User: An arginine on a target loop pairs with a glutamate of my nanobody. The target is the Immunity protein 35 domain-containing protein from Runella, possibly just one domain.

Target: MLIAVCQTYCVGQKKQQKLSKNKMVDYYQARTIALEKMATFSPAIDVVLWEEQTITKPYGWIFMFTTEKYIETRNPNDTRPGTPAIIVEYQTGLATETPSSVPLETFLKEFEKKFQPKY

Starting nanobody: QVQLQESGGGLVQPGGSLRLSCAASGFTLSSYEMSWVRQAPGEGREWVSSISARSGKTYYADSVKGRFTIARDNVKNTLYLLMDSLKSDDTAVYYCARPGFENGPVQYYYWGQGTQVTVSS

Predicted complex (target, then binder):
Amino acid sequence: MLIAVCQTYCVGQKKQQKLSKNKMVDYYQARTIALEKMATFSPAIDVVLWEEQTITKPYGWIFMFTTEKYIETRNPNDTRPGTPAIIVEYQTGLATETPSSVPLETFLKEFEKKFQPKY
Amino acid sequence: QVQLQESGGGLVQPGGSLRLSCAASGFTLSSYEMSWVRQAPGEGREWVSSISARSGKTYYADSVKGRFTIARDNVKNTLYLLMDSLKSDDTAVYYCARPGFENGPVQYYYWGQGTQVTVSS
Repeated sequence: MLIAVCQTYCVGQKKQQKLSKNKMVDYYQARTIALEKMATFSPAIDVVLWEEQTITKPYGWIFMFTTEKYIETRNPNDTRPGTPAIIVEYQTGLATETPSSVPLETFLKEFEKKFQPKY
Repeated sequence: QVQLQESGGGLVQPGGSLRLSCAASGFTLSSYEMSWVRQAPGEGREWVSSISARSGKTYYADSVKGRFTIARDNVKNTLYLLMDSLKSDDTAVYYCARPGFENGPVQYYYWGQGTQVTVSS
């Protein structure tokens, strides 16, 4: 039930996700995983990791990407449409790209259910 | 829950000054990038200014650079826009917003209700 929202972003690209090795990762390992995941999308793109916008969660990190120009200017016209965030789980190193078809908040409500205690 | 409430707008003569305030609740203001956005009658929303999370680096649209100052008070959890040398073109409803950055274009998921600034002789 966790996977349905990846479909829109993955259309037209090879699936590059595979089962993780269940290896715990620290922040720097997770950051490297996110960078590698972003590098598999499209030909060379003009986005970079925007470290100040990284969201820390109990289960891992959400890494944000944008253009160097937007980081410098904060002018909304300097963004690049279709840039996903990359979620990396600390316990497994599993990387998930966020879909462009729903708001991040909406996607996270479903994605995060697997981390909630059972009550 | 995230809430933003703007205040401090009003009627002012050209060349005058105003200070807008935005009280934030439900989150720590300095942990997020924050923006001021304005909307003039009959027009789309226009980005005015931003202040970065934590470091507090400031950014301005060319139309307000040198006249407006964005600032924040972390003790009061309040964002400010200090507006000087006001022109009739600055007439708009001003919104405090917390932007989101996924999916490319800047999206403003959290907005206040806005405060009216009117510059007229």

How should I read the results?

Advisor: All structures and outcomes come from computational assessment of the interface, not from experiment. Numbering is sequential along each chain, and residues are the nanobody's unless marked as the target's. Each round is compared with the template, the best design so far.

User: What about methionine in place of Tyr109?

Advisor: This CDR3 tyrosine rests on target Pro103. The variant ranks worse and has no reliable pose. A flat ring probably suits proline better than a flexible chain does.

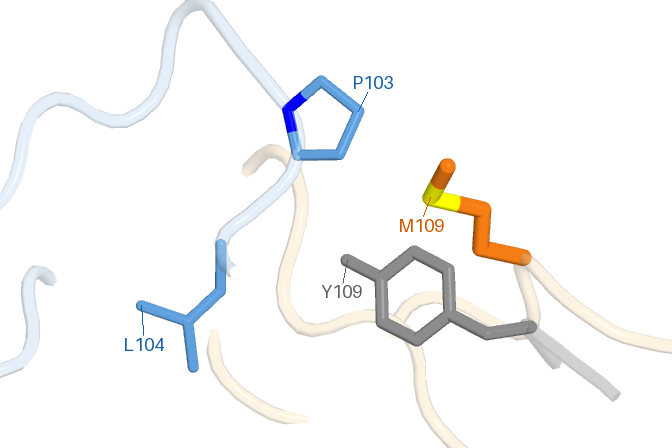
Methionine (orange) in place of Tyr109 (gray), with target Pro103 and Leu104 (blue). Throughout, dashed lines are the polar contacts of just the one model drawn; the discussion ignores those that don't recur across predictions.

User: Tyrosine in place of Phe101?

Advisor: Phe101, in CDR3, lies against target Trp50, Gln53 and Tyr70. Predicted affinity is about unchanged, so the template stays. Tyrosine meets target Trp50 and Met64, suggesting either ring fits.

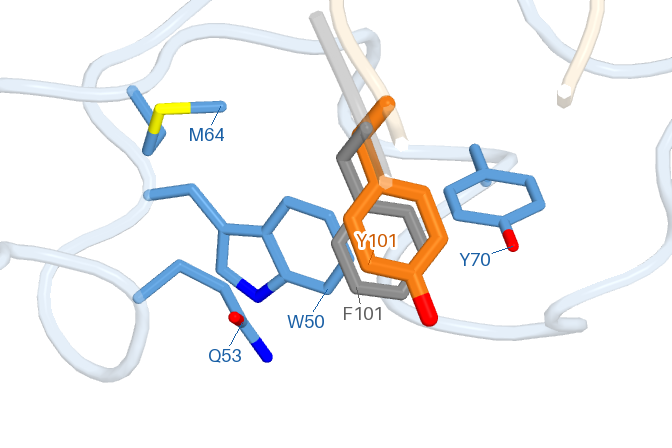
Tyrosine in place of Phe101, with target Trp50, Gln53, Met64 and Tyr70.

User: Histidine in place of Arg54, phenylalanine in place of Pro105 and valine in place of Tyr108?

Advisor: Arg54, in CDR2, hydrogen-bonds to the backbone of target Glu52. In CDR3, Pro105 contacts target Pro81, and Tyr108 grazes target Pro76. The modelled interaction gets weaker. Without a dependable pose, the cause is unclear.

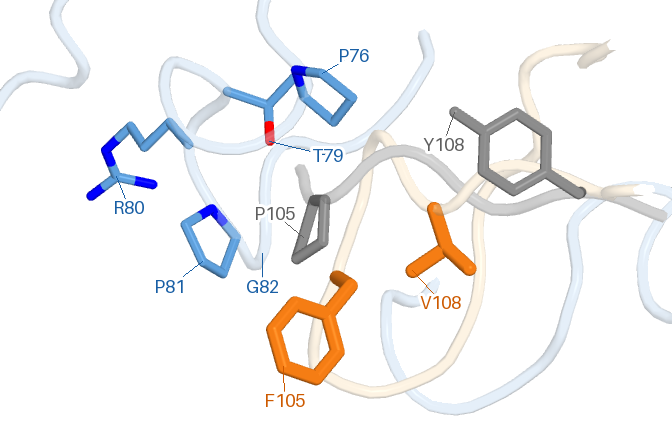
Phenylalanine and valine in place of Pro105 and Tyr108, with target Pro76 and Pro81.

User: Glutamine in place of Tyr59, with valine in place of both Asn103 and Tyr108?

Advisor: Tyr59, in CDR2, covers target Glu72, Thr73 and Arg74, hydrogen-bonding to the arginine. Asn103, in CDR3, pairs backbones with target Thr83 and touches target Ser100. This ranks worse, with no trustworthy pose. Either lost side chain, or that of Tyr108, could matter.

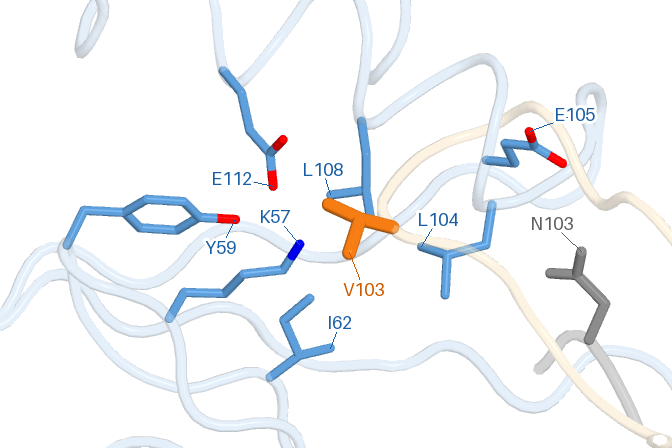
Valine in place of Asn103, overlaid on the template's pose, with target Lys57, Ile62 and Leu104.

User: Glutamate in place of both Ser52 and Gly104, and asparagine in place of Phe101?

Advisor: Ser52, in CDR2, brushes target Glu52 and Arg74. Gly104, in CDR3, skims the target's Thr79–Thr83 loop, while Phe101 covers the aromatic patch. Predicted affinity decreases. The pose is uncertain, but crowding or the lost ring could explain it.

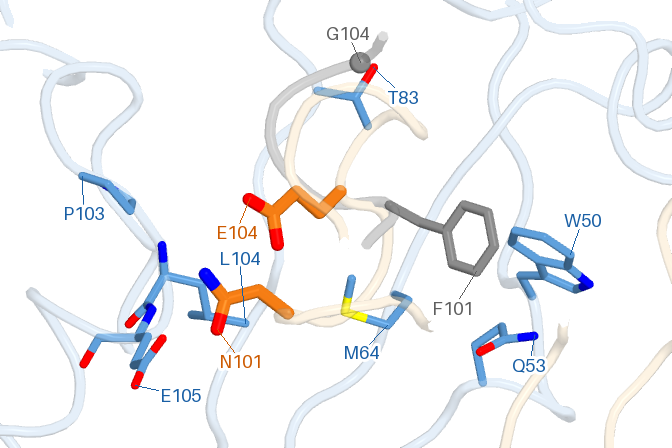
Glutamate and asparagine in place of Gly104 and Phe101, overlaid on the template's pose, with target Trp50 and Thr83.

User: Lysine in place of Arg54?

Advisor: This removes the arginine bonded to target Glu52, and the design ranks about the same. Lysine finds no lasting contact, so that bond seems dispensable. The template keeps arginine.

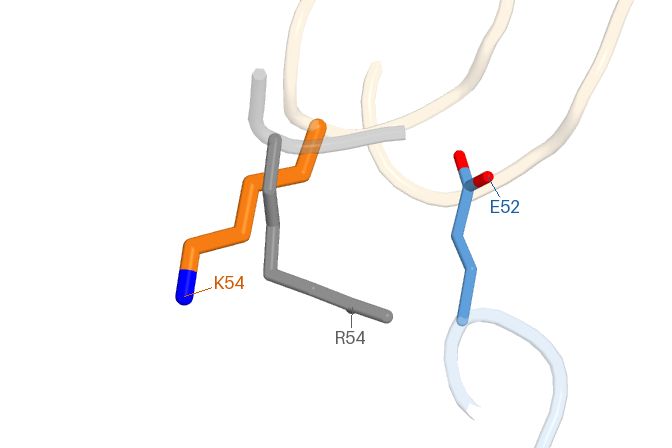
Lysine in place of Arg54, with target Glu52.

User: Alanine in place of Phe101?

Advisor: Without the ring against target Trp50 and Tyr70, the nanobody is predicted to bind more weakly. No clear pose emerges; a methyl group is probably too small to cover those aromatics.

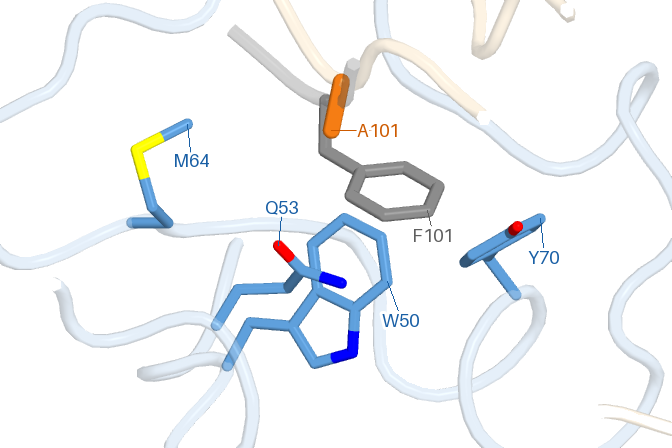
Alanine in place of Phe101, with target Trp50 and Tyr70.

User: Phenylalanine in place of Pro105, alone?

Advisor: Pro105 sits on target Pro81. The variant ranks far better and becomes the template. Phe105 keeps that partner, Phe101 gains target Met64 and Thr66, and Glu102 gains target Pro103, although Tyr59 loses its hydrogen bond to target Arg74. The aromatic face may cover the proline better and let CDR3 resettle.

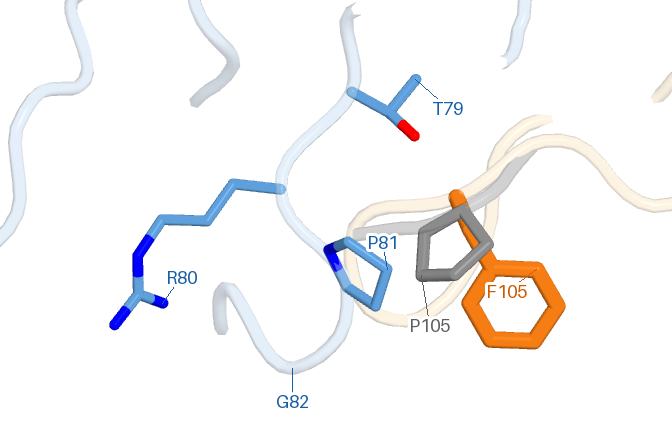
Phenylalanine in place of Pro105, with target Thr79 through Gly82.

User: Tyrosine in place of Glu33?

Advisor: Glu33, in CDR1, forms the salt bridge with target Arg74. Predicted affinity decreases sharply. There is no reliable pose, and the lost charge pairing is a likely cause.

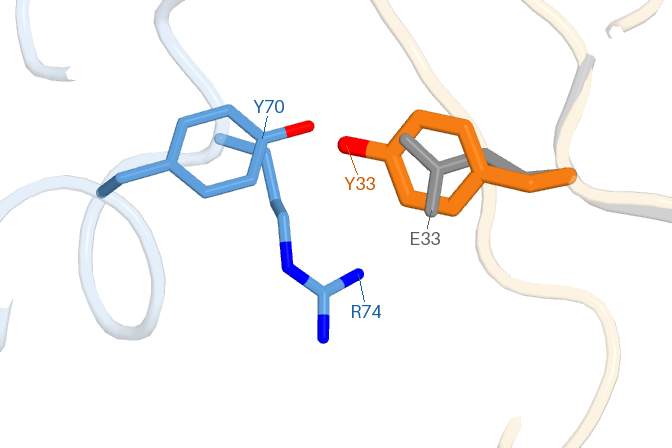
Tyrosine in place of Glu33, overlaid on the template's pose, with target Tyr70 and Arg74.

User: Tyrosine in place of Phe101, glutamine in place of Glu102 and isoleucine in place of Gln107?

Advisor: Within CDR3, Phe101 contacts target Trp50, Met64, Thr66 and Tyr70; Glu102 touches target Pro103 and Leu104; Gln107 has no consistent partner. The modelled interaction gets stronger, and all three substitutions enter the template.

Tyr101 adds hydrogen bonds to target Thr66 and the target's Phe65 backbone. Gln102 bonds to the backbone of target Pro99, Val102 and Leu104, while Asn103 loses its bond to that valine. Ile107 remains unengaged. Glutamine's amide, both donor and acceptor, plausibly suits exposed backbone, but its share cannot be separated.

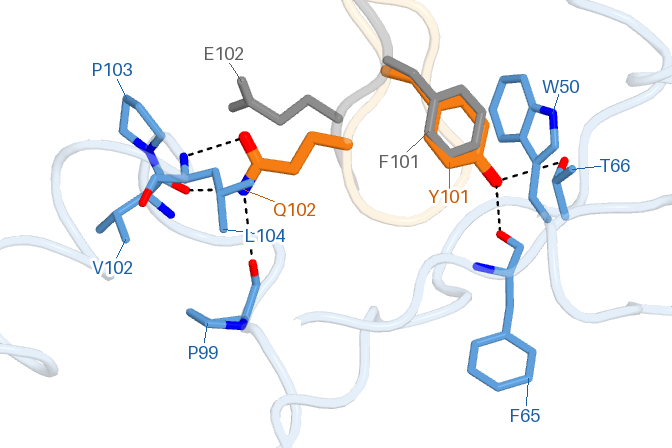
Tyrosine and glutamine in place of Phe101 and Glu102, with target Phe65, Thr66, Pro99, Val102 and Leu104.

User: Phenylalanine in place of both Gln102 and Asn103, and tyrosine in place of Gly104?

Advisor: Besides Gln102's bonds, Asn103 now hydrogen-bonds with target Gly82, Thr83, Thr98, Pro99 and Ser100, and Gly104's backbone with target Thr79. This ranks far worse, without a convincing pose. The rings probably disrupt a closely fitted polar network.

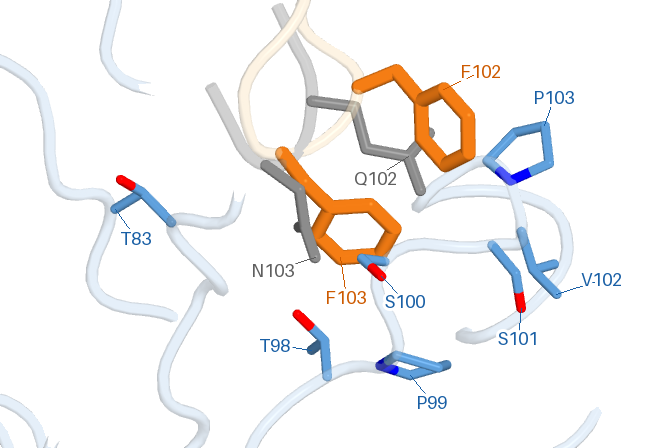
Phenylalanine in place of Gln102 and Asn103, with target Thr83 and Thr98 through Pro103.

User: Isoleucine in place of Gln102, leucine in place of Asn103 and tryptophan in place of Gly104?

Advisor: These alter the same hydrogen-bonded stretch. The design is predicted to bind far more weakly, and its placement is unresolved. Aliphatic side chains cannot replace amide hydrogen bonds, and tryptophan may not fit.

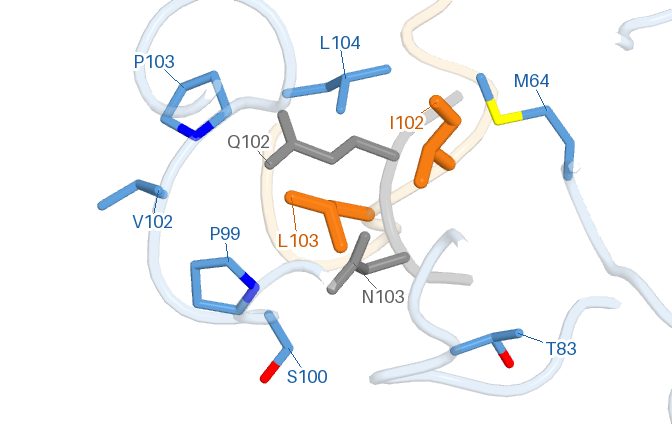
Isoleucine and leucine in place of Gln102 and Asn103, with target Thr83, Pro99 and Ser100.

User: Histidine in place of Tyr59, isoleucine in place of Gln102 and tyrosine in place of Phe105?

Advisor: The old residues engage the target at Glu72–Arg74, the Pro99–Leu104 stretch and Pro81, respectively. The modelled interaction gets much weaker. His59 bonds to the target's Glu72 backbone and Tyr105 stays on target Pro81, but Ile102 retains only packing against target Leu104. Losing glutamine's bonds is a plausible cause, though not an isolated one.

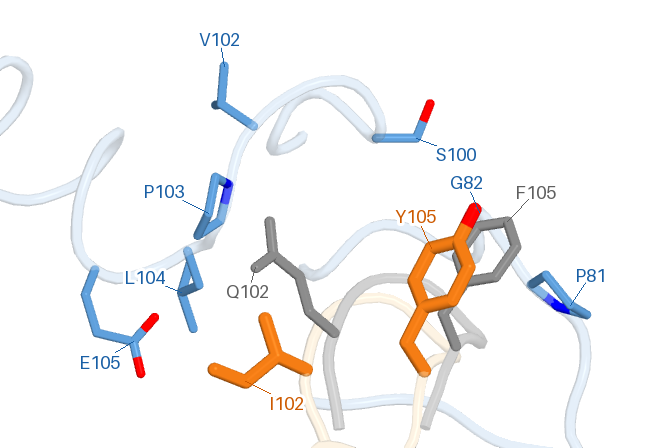
Isoleucine and tyrosine in place of Gln102 and Phe105, with target Pro81 and Leu104.

User: Tyrosine in place of Gly100?

Advisor: This CDR3 glycine has no stable target contact. Predicted affinity increases, and Tyr100 joins the template. It only grazes target Leu104, so contacts hardly explain the gain; it might stiffen the loop.

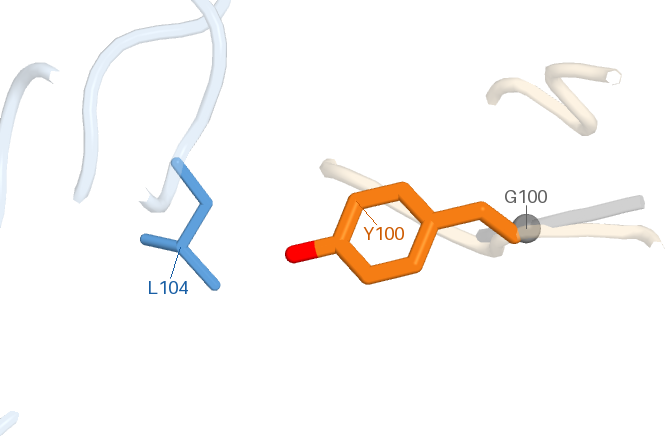
Tyrosine in place of Gly100, with target Leu104.

User: Tryptophan in place of Tyr100, serine in place of Asn103 and arginine in place of Tyr108?

Advisor: The tyrosines lightly touch target Leu104 and Pro76, while Asn103 bridges the loops bearing target Thr83 and Ser100. The variant ranks far worse and lacks a dependable pose. Serine may be too short for that bridge, though the other substitutions could contribute.

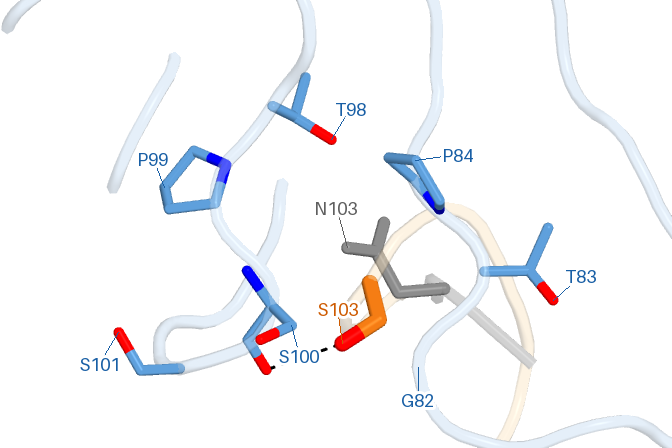
Serine in place of Asn103, with target Thr83, Thr98 and Ser100.

User: Serine in place of Tyr101, isoleucine in place of Gly104 and tyrosine in place of Phe105?

Advisor: Tyr101 occupies the patch around target Trp50, Gly104 bonds to target Thr79, and Phe105 covers target Pro81. Predicted affinity decreases greatly, leaving the pose uncertain. Losing the ring at 101 probably hurts, as with alanine, and isoleucine may add crowding.

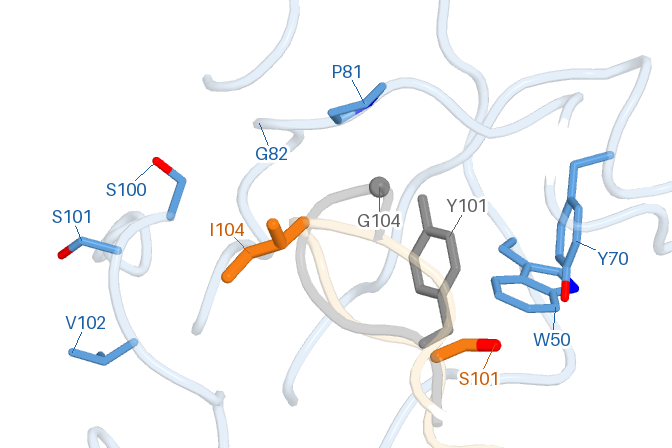
Serine and isoleucine in place of Tyr101 and Gly104, with target Trp50, Tyr70 and Pro81.

User: Tryptophan in place of Tyr59, phenylalanine in place of Tyr100 and asparagine in place of Gly104?

Advisor: These positions meet target Glu72–Arg74, Leu104 and Thr79, respectively. The design ranks far worse. Trp59 bonds to the target's Glu72 backbone, Phe100 leans on target Leu104, and Asn104 adds hydrogen bonds to target Phe65, Thr66 and Arg80. Tyr101, however, loses its bond to target Phe65. Asparagine may compete with it, but the contacts do not explain so large a drop.

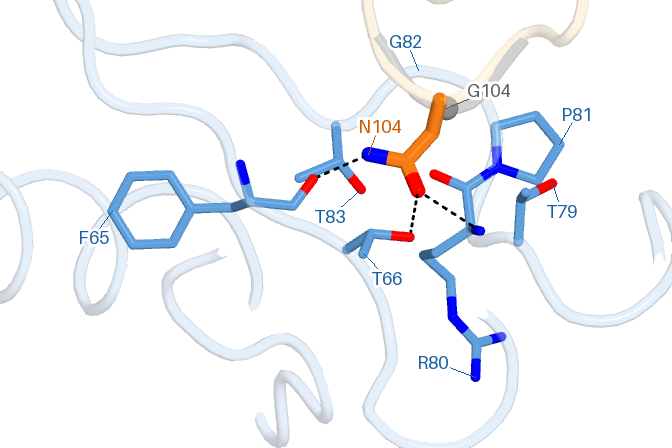
Asparagine in place of Gly104, with target Phe65, Thr66, Thr79 and Arg80.

User: Which design ranks best overall?

Advisor: The one carrying Tyr100, Tyr101, Gln102, Phe105 and Ile107. It ranks far better than the start, with a confidently predicted interface.

Its sequence: QVQLQESGGGLVQPGGSLRLSCAASGFTLSSYEMSWVRQAPGEGREWVSSISARSGKTYYADSVKGRFTIARDNVKNTLYLLMDSLKSDDTAVYYCARPYYQNGFVIYYYWGQGTQVTVSS

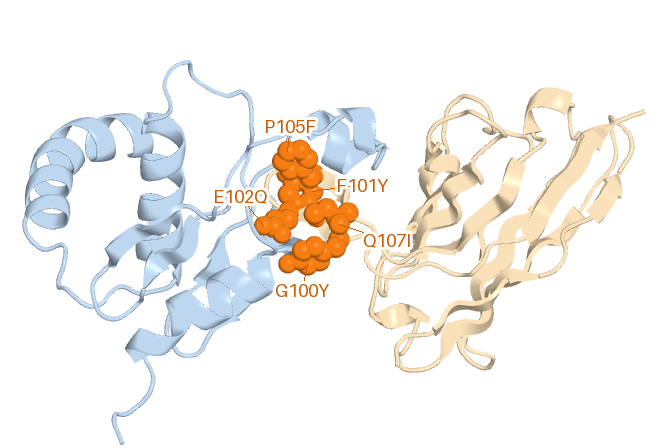
The final complex, with the target pale blue, the nanobody pale orange and substituted side chains as orange spheres.

User: What does this target want from a binder?

Advisor: The predictions favor Glu33 opposite target Arg74, flanked by framework Trp47 and by Tyr59. In CDR3, they favor an aromatic ring at 101 against target Trp50 and Tyr70, phenylalanine at 105 on target Pro81, and tyrosines at 100 and 109. Val106, never varied, contacts target Tyr70 and Pro76.

Between the rings, they favor amides at 102 and 103 to bond with target backbone, and glycine at 104, though that evidence comes from combined substitutions. They argue against losing the salt bridge, shrinking position 101, or filling 102–104 with bulky hydrophobic side chains.